# Designing an antibody Fv against a Methylophilus carboxymuconolactone decarboxylase family protein

The target is a Methylophilus protein of the carboxymuconolactone decarboxylase family, and the sequence used may be one domain of it. The binding site is mostly helical, with a few loop residues, and mixes nonpolar side chains with polar and charged ones.

Target sequence: MTPRLAFWELSPELMASYTALNHQLEKSTLGKPFIELINLRVSHINGCAYCLGIHAKSLRAAGESNSRIDQLGGWQVSDQYTEKERAALAWTDAVTNIVTSGTPDDVFNALKTHFTDQEISDLTFAIITMNALNRLGISMRK

Starting Fv: VH: QVQLVQSGAEVRKPGASVKVSCKASGDTFGDLDISWVRQAPGQGLEWMGGIYHLFDMKNYAQAFQGRVTITANESTSTAYMELSSLRSEDTAIYYCAREEEKEDAFLYWGAGTLVTVSS VL: DIQMTQSPSTLSASIGDRVTITCRASEGIDNYLAWYQQKPGKAPKLLIYKASSLQSGAPSRFSGSGSGTDFTLTISSLQPDDFATYYCQQSFSLPFTFGGGTKLEIK

Predicted starting complex, target first:
């Protein structure tokens, strides 16, 4: 399937802004492998096939186990994830599905036992950024 | 170990374009997060721009905005830098380099491609 | 853009000397600072990453220090092989920028 539009060529300055944002996210104390796990989960929820391939490959290169990659869609009932990861995945789902979830207080408050305020802010930016890129990729058939 | 193999030297007239290639080799090629850095004779290093594997996202230094185009072909593990509207001041060695996550620095460099712009 | 100011531009020293090269960022870059060595006709070679970490294979006489805006590369005992030009580079934010270079000449 060919893309509807080559948006990365048509809007290069807008894409450069996303590049700069991703570069800053990679410096977060959350760490790149953790952010990639979140990116993979966002991409699962939104159904971005291109992004799924990129993030799964990145996680394998970082040493992530196949079982954790394969089970991420069922994280709620899997024993493969730490309490810290489960708190972040719940927030990821809530922010991604914001229209229906309303980002409940109990989901947000669970983050505070595992993350600093800056890390919660960074996590939210990572989720939002991956949602935006998923929308570009899906809508333009990348 | 990653090796970056660049295309050979080029000679161009002012107003022309040049396209330099950079092939990442080895069975452990990784992603194509490649930057281009140039060095005019007797001058320092100047970052021109880079391409990042997610969506082929790009960022260019302001001095080259509008004249440089960086692309990649993942199937051949090759990145390209095209510089248009060449001037004599563009005579330089053009390096490709790969930023490594652990180092947050350019660990792997190509040997460089000399581009000469003369009448 | 973050400007990297490197000094001195040229430095002459004798074998065995302790040599210091400085690099100043126009704004804070934490420890996202690298040092490269470049010999004539060759590509730059990474010496120091994240301000103070010595790259594998680099001689132990090289060390880096600093954080924020002020950074230093030190050669504890200069050797003939150290004749080269040295560059600092920030990787804190795009666009990446290099210092102007320090040419080290051995007396």
């Amino acid at each position: 399937m060919t893309p509807r539009l080559a948006f990365w060529e048509l809007s290069p300055e807008l894409m450069a802004s996303y590049t700069a944002l991703n570069h800053q996210l990679e410096k977060s104390t959350l760490g790149k492998p953790f952010i990639e796990l979140i990116n993979l989960r966002v991409s699962h929820i939104n159904g971005c096939a291109y992004c799924l391939g990129i993030h799964a490959k990145s996680l394998r290169a970082a040493g992530e186990s196949n079982s954790r990659i394969d089970q991420l869609g069922g994280w709620q009932v899997s024993d493969q994830y730490t309490e810290k990861e489960r708190a972040a995945l719940a927030w990821t789902d809530a922010v991604t599905n914001i229209v229906t979830s309303g980002t409940p207080d109990d989901v947000f408050n669970a983050l505070k036992t595992h993350f600093t305020d800056q890390e919660i802010s960074d996590l939210t930016f990572a989720i939002i950024t991956m949602n935006a890129l998923n929308r570009l990729g899906i809508s333009m058939r990348k | 170990q990653v090796q970056l193999v660049q295309s050979g030297a080029e000679v161009r007239k002012p107003g022309a374009s040049v396209k330099v290639s950079c092939k990442a080799s080895g069975d452990t090629f990784g992603d194509l997060d490649i930057s281009w850095v140039r060095q005019a004779p007797g001058q320092g290093l100047e970052w021109m721009g880079g391409i990042y594997h997610l969506f082929d996202m790009k960022n260019y230094a302001q001095a080259f905005q509008g004249r440089v185009t960086i692309t990649a072909n993942e199937s051949t593990s090759t990145a390209y830098m095209e510089l248009s509207s060449l001037r004599s001041e563009d005579t330089a060695i053009y390096y490709c380099a790969r930023e490594e996550e652990k180092e947050d620095a350019f660990l792997y460099w190509g040997a460089g491609t000399l581009v000469t712009v003369s009448s | 853009d973050i400007q990297m100011t490197q000094s001195p531009s040229t430095l002459s020293a004798s074998i065995g000397d302790r040599v210091t090269i400085t690099c100043r960022a126009s704004e804070g870059i934490d420890n996202y600072l690298a040092w490269y060595q470049q010999k004539p006709g060759k590509a730059p070679k990474l010496l120091i990453y994240k301000a103070s970490s010595l790259q594998s294979g680099a001689p132990s006489r090289f060390s880096g220090s600093g954080s924020g805006t002020d950074f230093t590369l030190t050669i504890s005992s200069l050797q003939p092989d150290d004749f080269a030009t040295y560059y600092c580079q920030q990787s804190f934010s795009l666009p990446f920028t290099f210092g102007g270079g320090t040419k080290l000449e051995i007396k």

All structures and effects on binding described here are computed rather than measured, so they may be mistaken. Each variant is built on the best design so far, called the template, and compared with it. Binder residues are labelled heavy or light and numbered sequentially along each chain; all other residues belong to the target.

## 1. Heavy K58W and E99A

Heavy Lys58, in CDR-H2, only grazes target Ala16 and Thr19, while heavy Glu99, in CDR-H3, brushes His23. Replacing them with tryptophan and alanine gives a poorer predicted binder, so the starting design remains the template.

Heavy Trp58 makes a backbone hydrogen bond to Thr19, heavy Leu54 gains packing on Tyr50, and heavy Ala99 has no lasting target contact. These contacts do not explain the decline, and either substitution could be responsible.

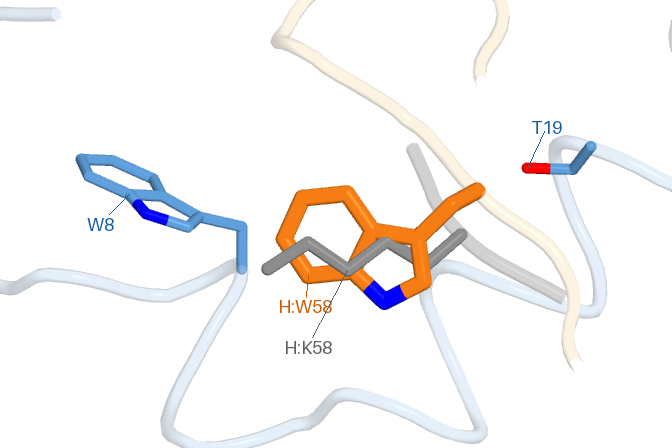
Heavy K58W is shown near target Trp8 and Thr19, with the old side chain gray, the new one orange and target residues blue. The close-ups each come from a single predicted structure, whose polar contacts are dashed; some don't hold up in repeat predictions, and the text doesn't count them.

## 2. Light D30R and Y32F

Both positions lie in CDR-L1, where light Asp30 makes no consistent target contact and light Tyr32 rests against Lys27. The pair is predicted to be helpful, and this variant becomes the template.

Light Phe32 keeps the packing on Lys27, and light Arg30 just reaches the same lysine. Heavy Asp104 gains a salt bridge to Lys27, while light Phe92 stops packing on it. The benefit may come from this rearrangement, with a ring against the lysine's carbon chain and a carboxylate at its charged tip, but neither substitution is tested alone.

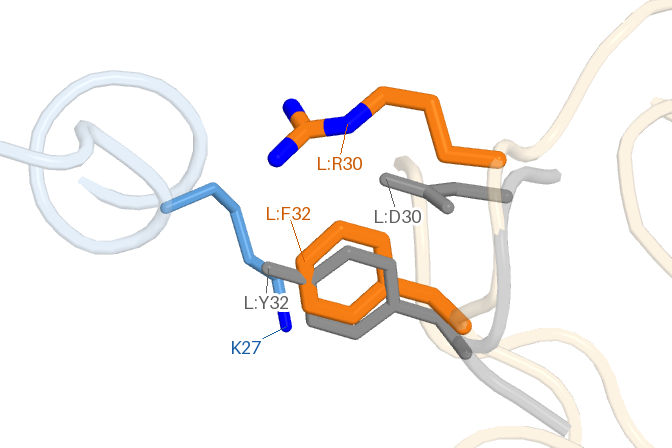
Light Y32F and D30R are shown beside target Lys27.

## 3. Heavy F55I and light S93K

Heavy Phe55, in CDR-H2, nestles among target Phe7, Tyr50, Cys51, Leu133, Gly137 and Lys142, and makes a backbone hydrogen bond to Tyr50. Light Ser93, in CDR-L3, skims His23 and Gln24. With both replaced, the Fv is a poorer predicted binder, and the template stands.

Heavy Ile55 keeps the hydrogen bond but none of the packing. Light Lys93 is as peripheral as the serine, and light Arg30 gains a hydrogen bond to the Lys27 backbone. The likelier cause is that the shorter, branched isoleucine cannot fill the largely nonpolar pocket as a phenyl ring does.

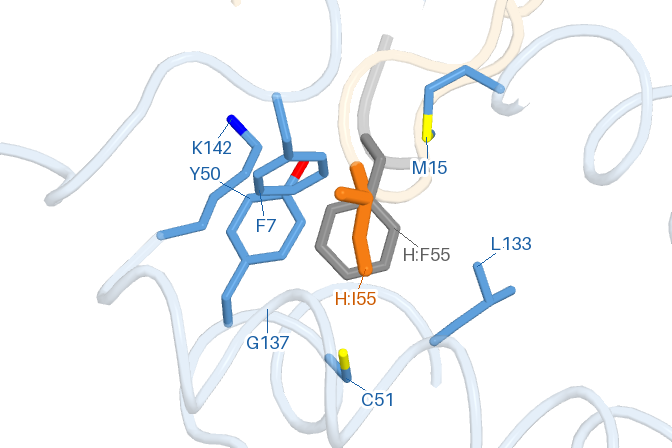
Heavy F55I is shown among target Phe7, Met15, Tyr50, Cys51, Leu133, Gly137 and Lys142.

## 4. Heavy F29L and F55I

Here the substitution of heavy Phe55, the pocket residue, is paired with one at heavy Phe29, which lies against target Ala61 from CDR-H1. The combination is predicted to be harmful and is dropped.

Heavy Leu29 only grazes Ala61, and heavy Ile55 has just faint contact with Tyr50 and Ile54. Heavy His53 loses its packing on Ile54, heavy Met57 its packing on Met15, and light Phe92 its backbone hydrogen bond to His23. A new salt bridge from heavy Asp56 to Lys142 does not appear to compensate. Both variants with F55I lose the pocket packing and fare worse, which implicates that substitution without isolating it.

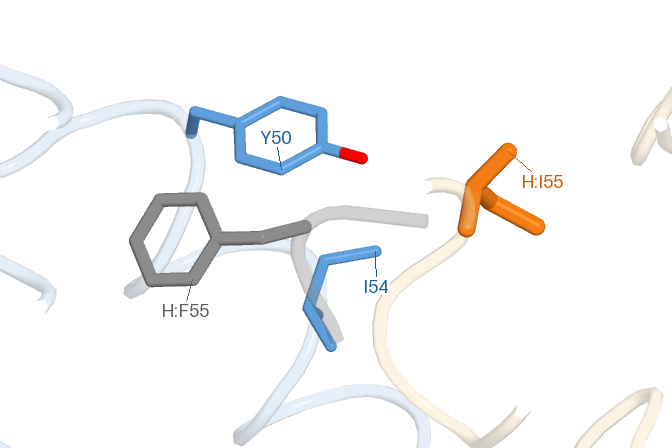
Heavy F55I is shown near target Tyr50 and Ile54, with the old binder laid onto the new pose.

## 5. Heavy D31Y and D56F

Heavy Asp31, in CDR-H1, brushes target Ser58, and heavy Asp56, in CDR-H2, brushes Trp8 and Tyr50. Exchanging both for aromatic residues yields a better predicted binder, which takes over as the template.

Heavy Tyr31 packs on Ser58, and heavy Phe56 on Trp8 and Lys142. Light Arg30 also gains a hydrogen bond to the Lys27 backbone. The rings probably bury surface that the short, charged aspartates leave uncovered, although their separate contributions are unknown.

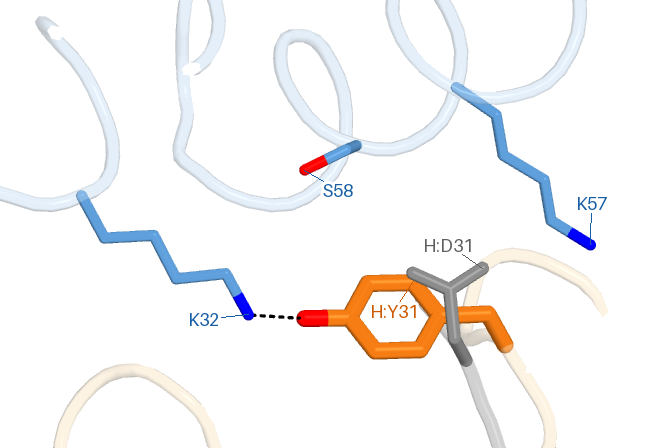
Heavy D31Y is shown with target Lys32, Lys57 and Ser58.

## 6. Heavy G30W and F56I

Heavy Gly30 makes only glancing contact with target Lys57, whereas heavy Phe56 leans on Trp8 and Lys142. Together the substitutions are predicted to be harmless but no improvement, so the template is kept.

Heavy Trp30 spreads over Lys57, Ser58 and Ala61, and heavy Ile56 retains Trp8 but not Lys142. Packing also disappears between heavy Tyr31 and Ser58, heavy Leu54 and Ile54, and heavy Met57 and Met15. The gains and losses may simply cancel.

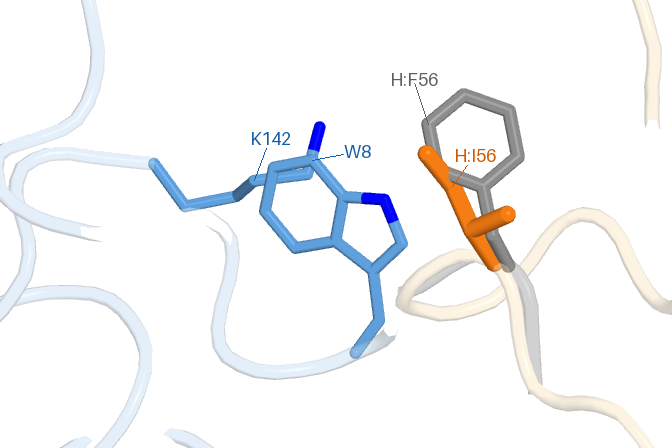
Heavy F56I is shown beside target Trp8 and Lys142.

## 7. Light S93Q

Light Ser93 sits at the fringe of target His23 and Gln24. Glutamine leaves predicted binding about the same and is not carried forward.

The longer side chain still only skims those residues, which suggests that this position contributes little to the interface.

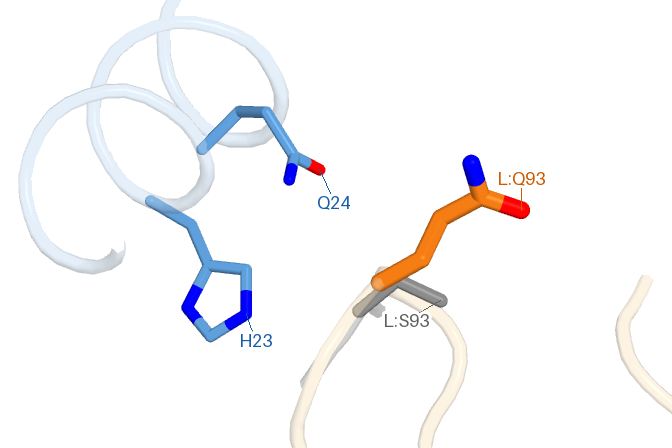
Light S93Q is shown near target His23 and Gln24.

## 8. Light L94I

Light Leu94, in CDR-L3, packs against target His23. The swap to isoleucine is predicted to be neutral, and the template keeps leucine.

Light Ile94 covers His23 too, so either aliphatic shape seems adequate. Heavy Asn59 gains packing on Ala16 and Thr19 and a hydrogen bond to the Ala16 backbone, without a clear overall benefit.

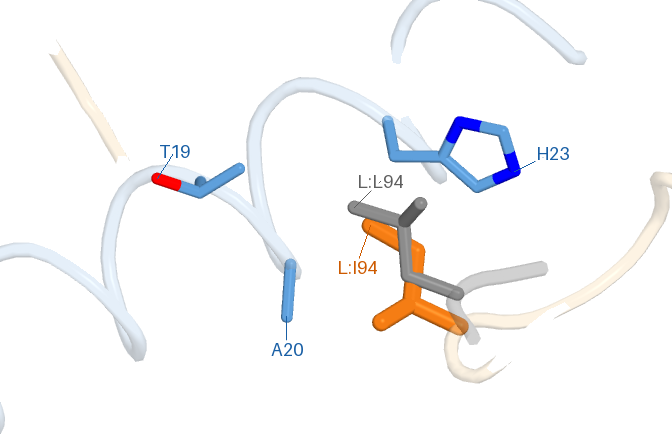
Light L94I is shown with target Thr19, Ala20 and His23.

## 9. Heavy E101F

Heavy Glu101, in CDR-H3, lies against target Lys32. With phenylalanine here, the Fv is a better predicted binder and becomes the new template.

Heavy Phe101 packs on Lys32, Pro33, Glu36 and Ala62 and makes a backbone hydrogen bond to Lys32. Heavy Asp104 gains a salt bridge to Lys32, heavy Tyr31 hydrogen-bonds to the Gly53 backbone, and light Phe92 packs on Lys27 again.

This substitution is made alone, so the gain belongs to it. The ring probably suits the nonpolar surface offered by proline, alanine and the stems of the charged side chains. Removing a negative charge near Glu36 may help as well.

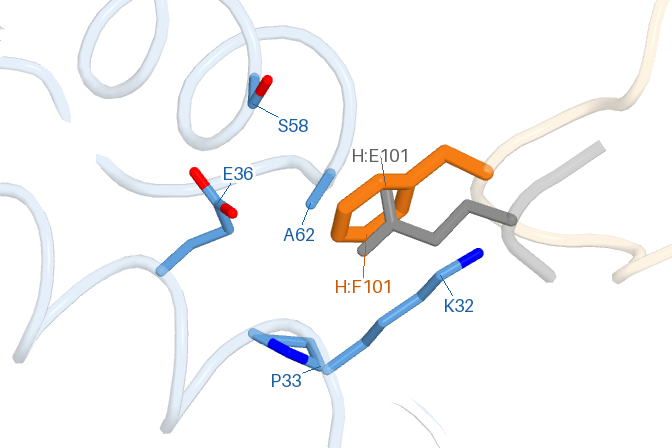
Heavy E101F is shown among target Lys32, Pro33, Glu36, Ser58 and Ala62.

## 10. Heavy F56W

In the current template, heavy Phe56 rests on target Trp8. Enlarging it to tryptophan makes no appreciable difference to predicted binding, and phenylalanine stays.

Heavy Trp56 also packs on Trp8 and finds no further partner, so the extra ring area seems to go unused. Heavy Tyr31 loses its hydrogen bond to Gly53 and its packing on Ile54, at no evident cost.

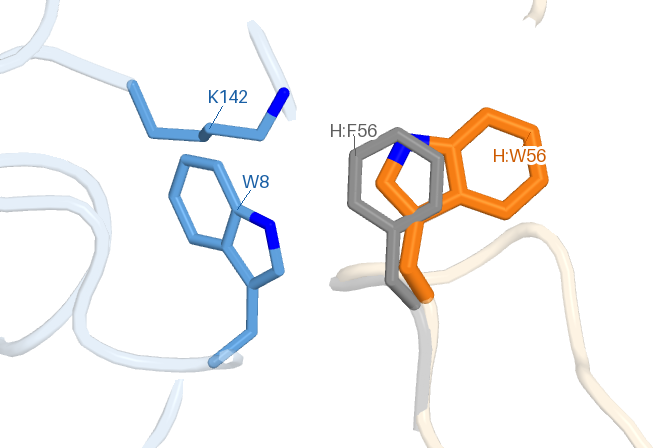
Heavy F56W is shown beside target Trp8 and Lys142.

## 11. Heavy M57N

Heavy Met57, in CDR-H2, lies across target Met15, Tyr18, Thr19 and Leu133. Asparagine makes a far poorer predicted binder and is discarded.

Heavy Asn57 still packs on Met15 and hydrogen-bonds to Thr19, but no longer packs on Tyr18 or Leu133. Heavy Phe56 loses Trp8, and heavy Tyr31 loses its contacts with Gly53 and Ile54. A short polar amide is probably a poor match for this mostly hydrophobic patch, and the new hydrogen bond does not make up for the lost packing.

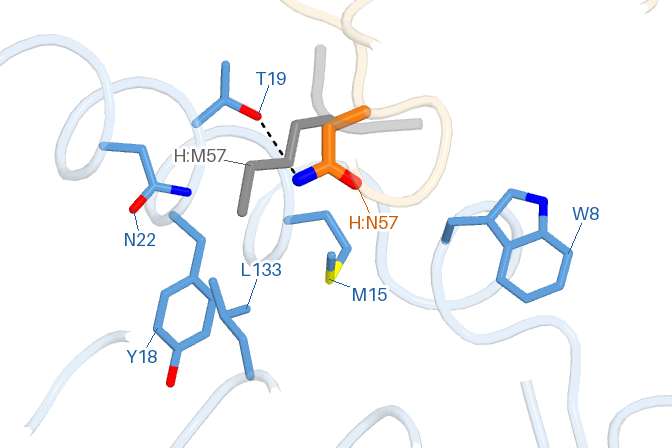
Heavy M57N is shown with target Trp8, Met15, Tyr18, Thr19, Asn22 and Leu133.

## 12. Heavy H53S and F101E

Heavy His53, in CDR-H2, packs on target Ile54 and makes a backbone hydrogen bond to Tyr50. Heavy Phe101 covers Lys32, Pro33, Glu36 and Ala62. Changing them to serine and glutamate is predicted to be harmful, so the template is unchanged.

Heavy Ser53 keeps the hydrogen bond but loses Ile54. Heavy Glu101 hydrogen-bonds to Ser58 and packs only on Lys32. The salt bridge from heavy Asp104 to Lys32 disappears, as do the contacts of heavy Tyr31 with Gly53 and Ile54. Undoing E101F could account for the decline, as variant 9 suggests, so the cost of H53S remains uncertain.

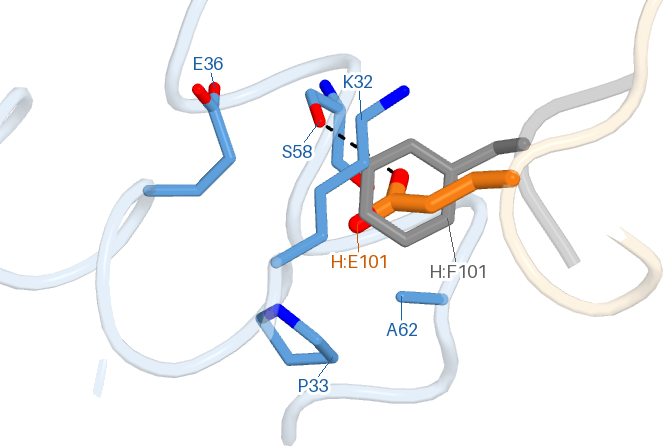
Heavy F101E is shown among target Lys32, Pro33, Glu36, Ser58 and Ala62.

## 13. Heavy M57F and light R30D

Heavy Met57 spans target Met15, Tyr18, Thr19 and Leu133, and light Arg30 hydrogen-bonds to the Lys27 backbone. The double substitution produces a poorer predicted binder and is set aside.

Heavy Phe57 packs on the same residues as methionine. Light Asp30 has no stable target contact, and heavy Tyr31 loses its hydrogen bond to Gly53. Losing the arginine's hydrogen bond is a plausible cause, but a rigid ring may also fit less comfortably than flexible methionine.

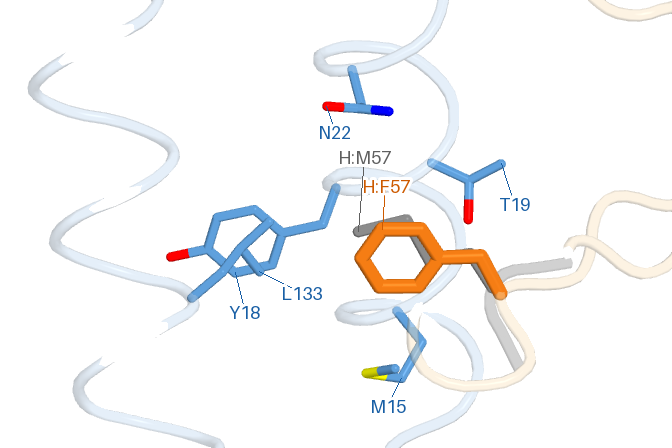
Heavy M57F is shown with target Met15, Tyr18, Thr19, Asn22 and Leu133.

## 14. Heavy F56Y

This substitution adds a hydroxyl to heavy Phe56, which packs on target Trp8. It is predicted to be harmless, with no real gain, and is not adopted.

Heavy Tyr56 keeps the Trp8 contact. Heavy Tyr31 trades its contacts with Gly53 and Ile54 for a hydrogen bond to the Ser58 backbone. As with tryptophan, covering Trp8 seems to matter more than the choice of ring.

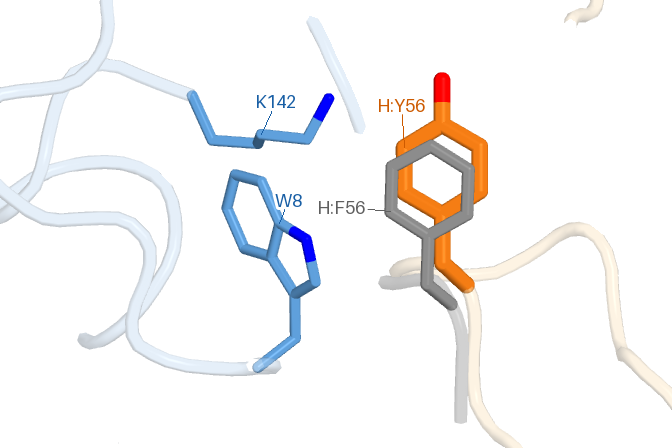
Heavy F56Y is shown beside target Trp8 and Lys142.

## The resulting design

The best design is variant 9, which carries heavy D31Y, D56F and E101F with light D30R and Y32F. It is a far better predicted binder than the starting Fv, and its interface is modelled with confidence.

Final Fv: VH: QVQLVQSGAEVRKPGASVKVSCKASGDTFGYLDISWVRQAPGQGLEWMGGIYHLFFMKNYAQAFQGRVTITANESTSTAYMELSSLRSEDTAIYYCAREEFKEDAFLYWGAGTLVTVSS VL: DIQMTQSPSTLSASIGDRVTITCRASEGIRNFLAWYQQKPGKAPKLLIYKASSLQSGAPSRFSGSGSGTDFTLTISSLQPDDFATYYCQQSFSLPFTFGGGTKLEIK

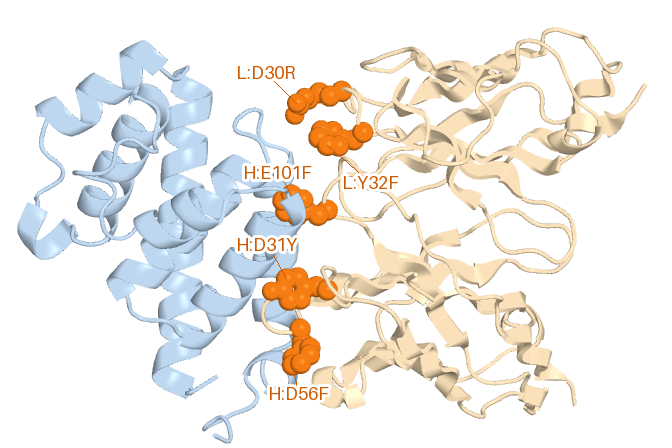
The whole final complex is shown with the target pale blue, the binder pale orange and the side chains that differ from the start as orange spheres.

## What the target wants

The predictions favor a hydrophobic CDR-H2, with phenylalanine at heavy 55 in the pocket around target Phe7, Tyr50 and Leu133, and methionine at heavy 57 over Met15 and Tyr18. At heavy 56, phenylalanine, tyrosine and tryptophan cover Trp8 about equally well, and isoleucine may also serve. Phenylalanine is preferred to glutamate at heavy 101, against Lys32 and Pro33, while heavy Asp104 pairs with Lys27 and Lys32.

Heavy Tyr31, near target Ile54, and light Arg30 and Phe32, at Lys27, are favored too, though each enters as part of a pair. CDR-L3 covers His23 and tolerates leucine or isoleucine at light 94 and serine or glutamine at light 93.

The clearest thing to avoid is a short polar residue such as asparagine at heavy 57. The predictions also argue against glutamate at heavy 101 and, from paired substitutions only, isoleucine at heavy 55 and aspartate at light 30.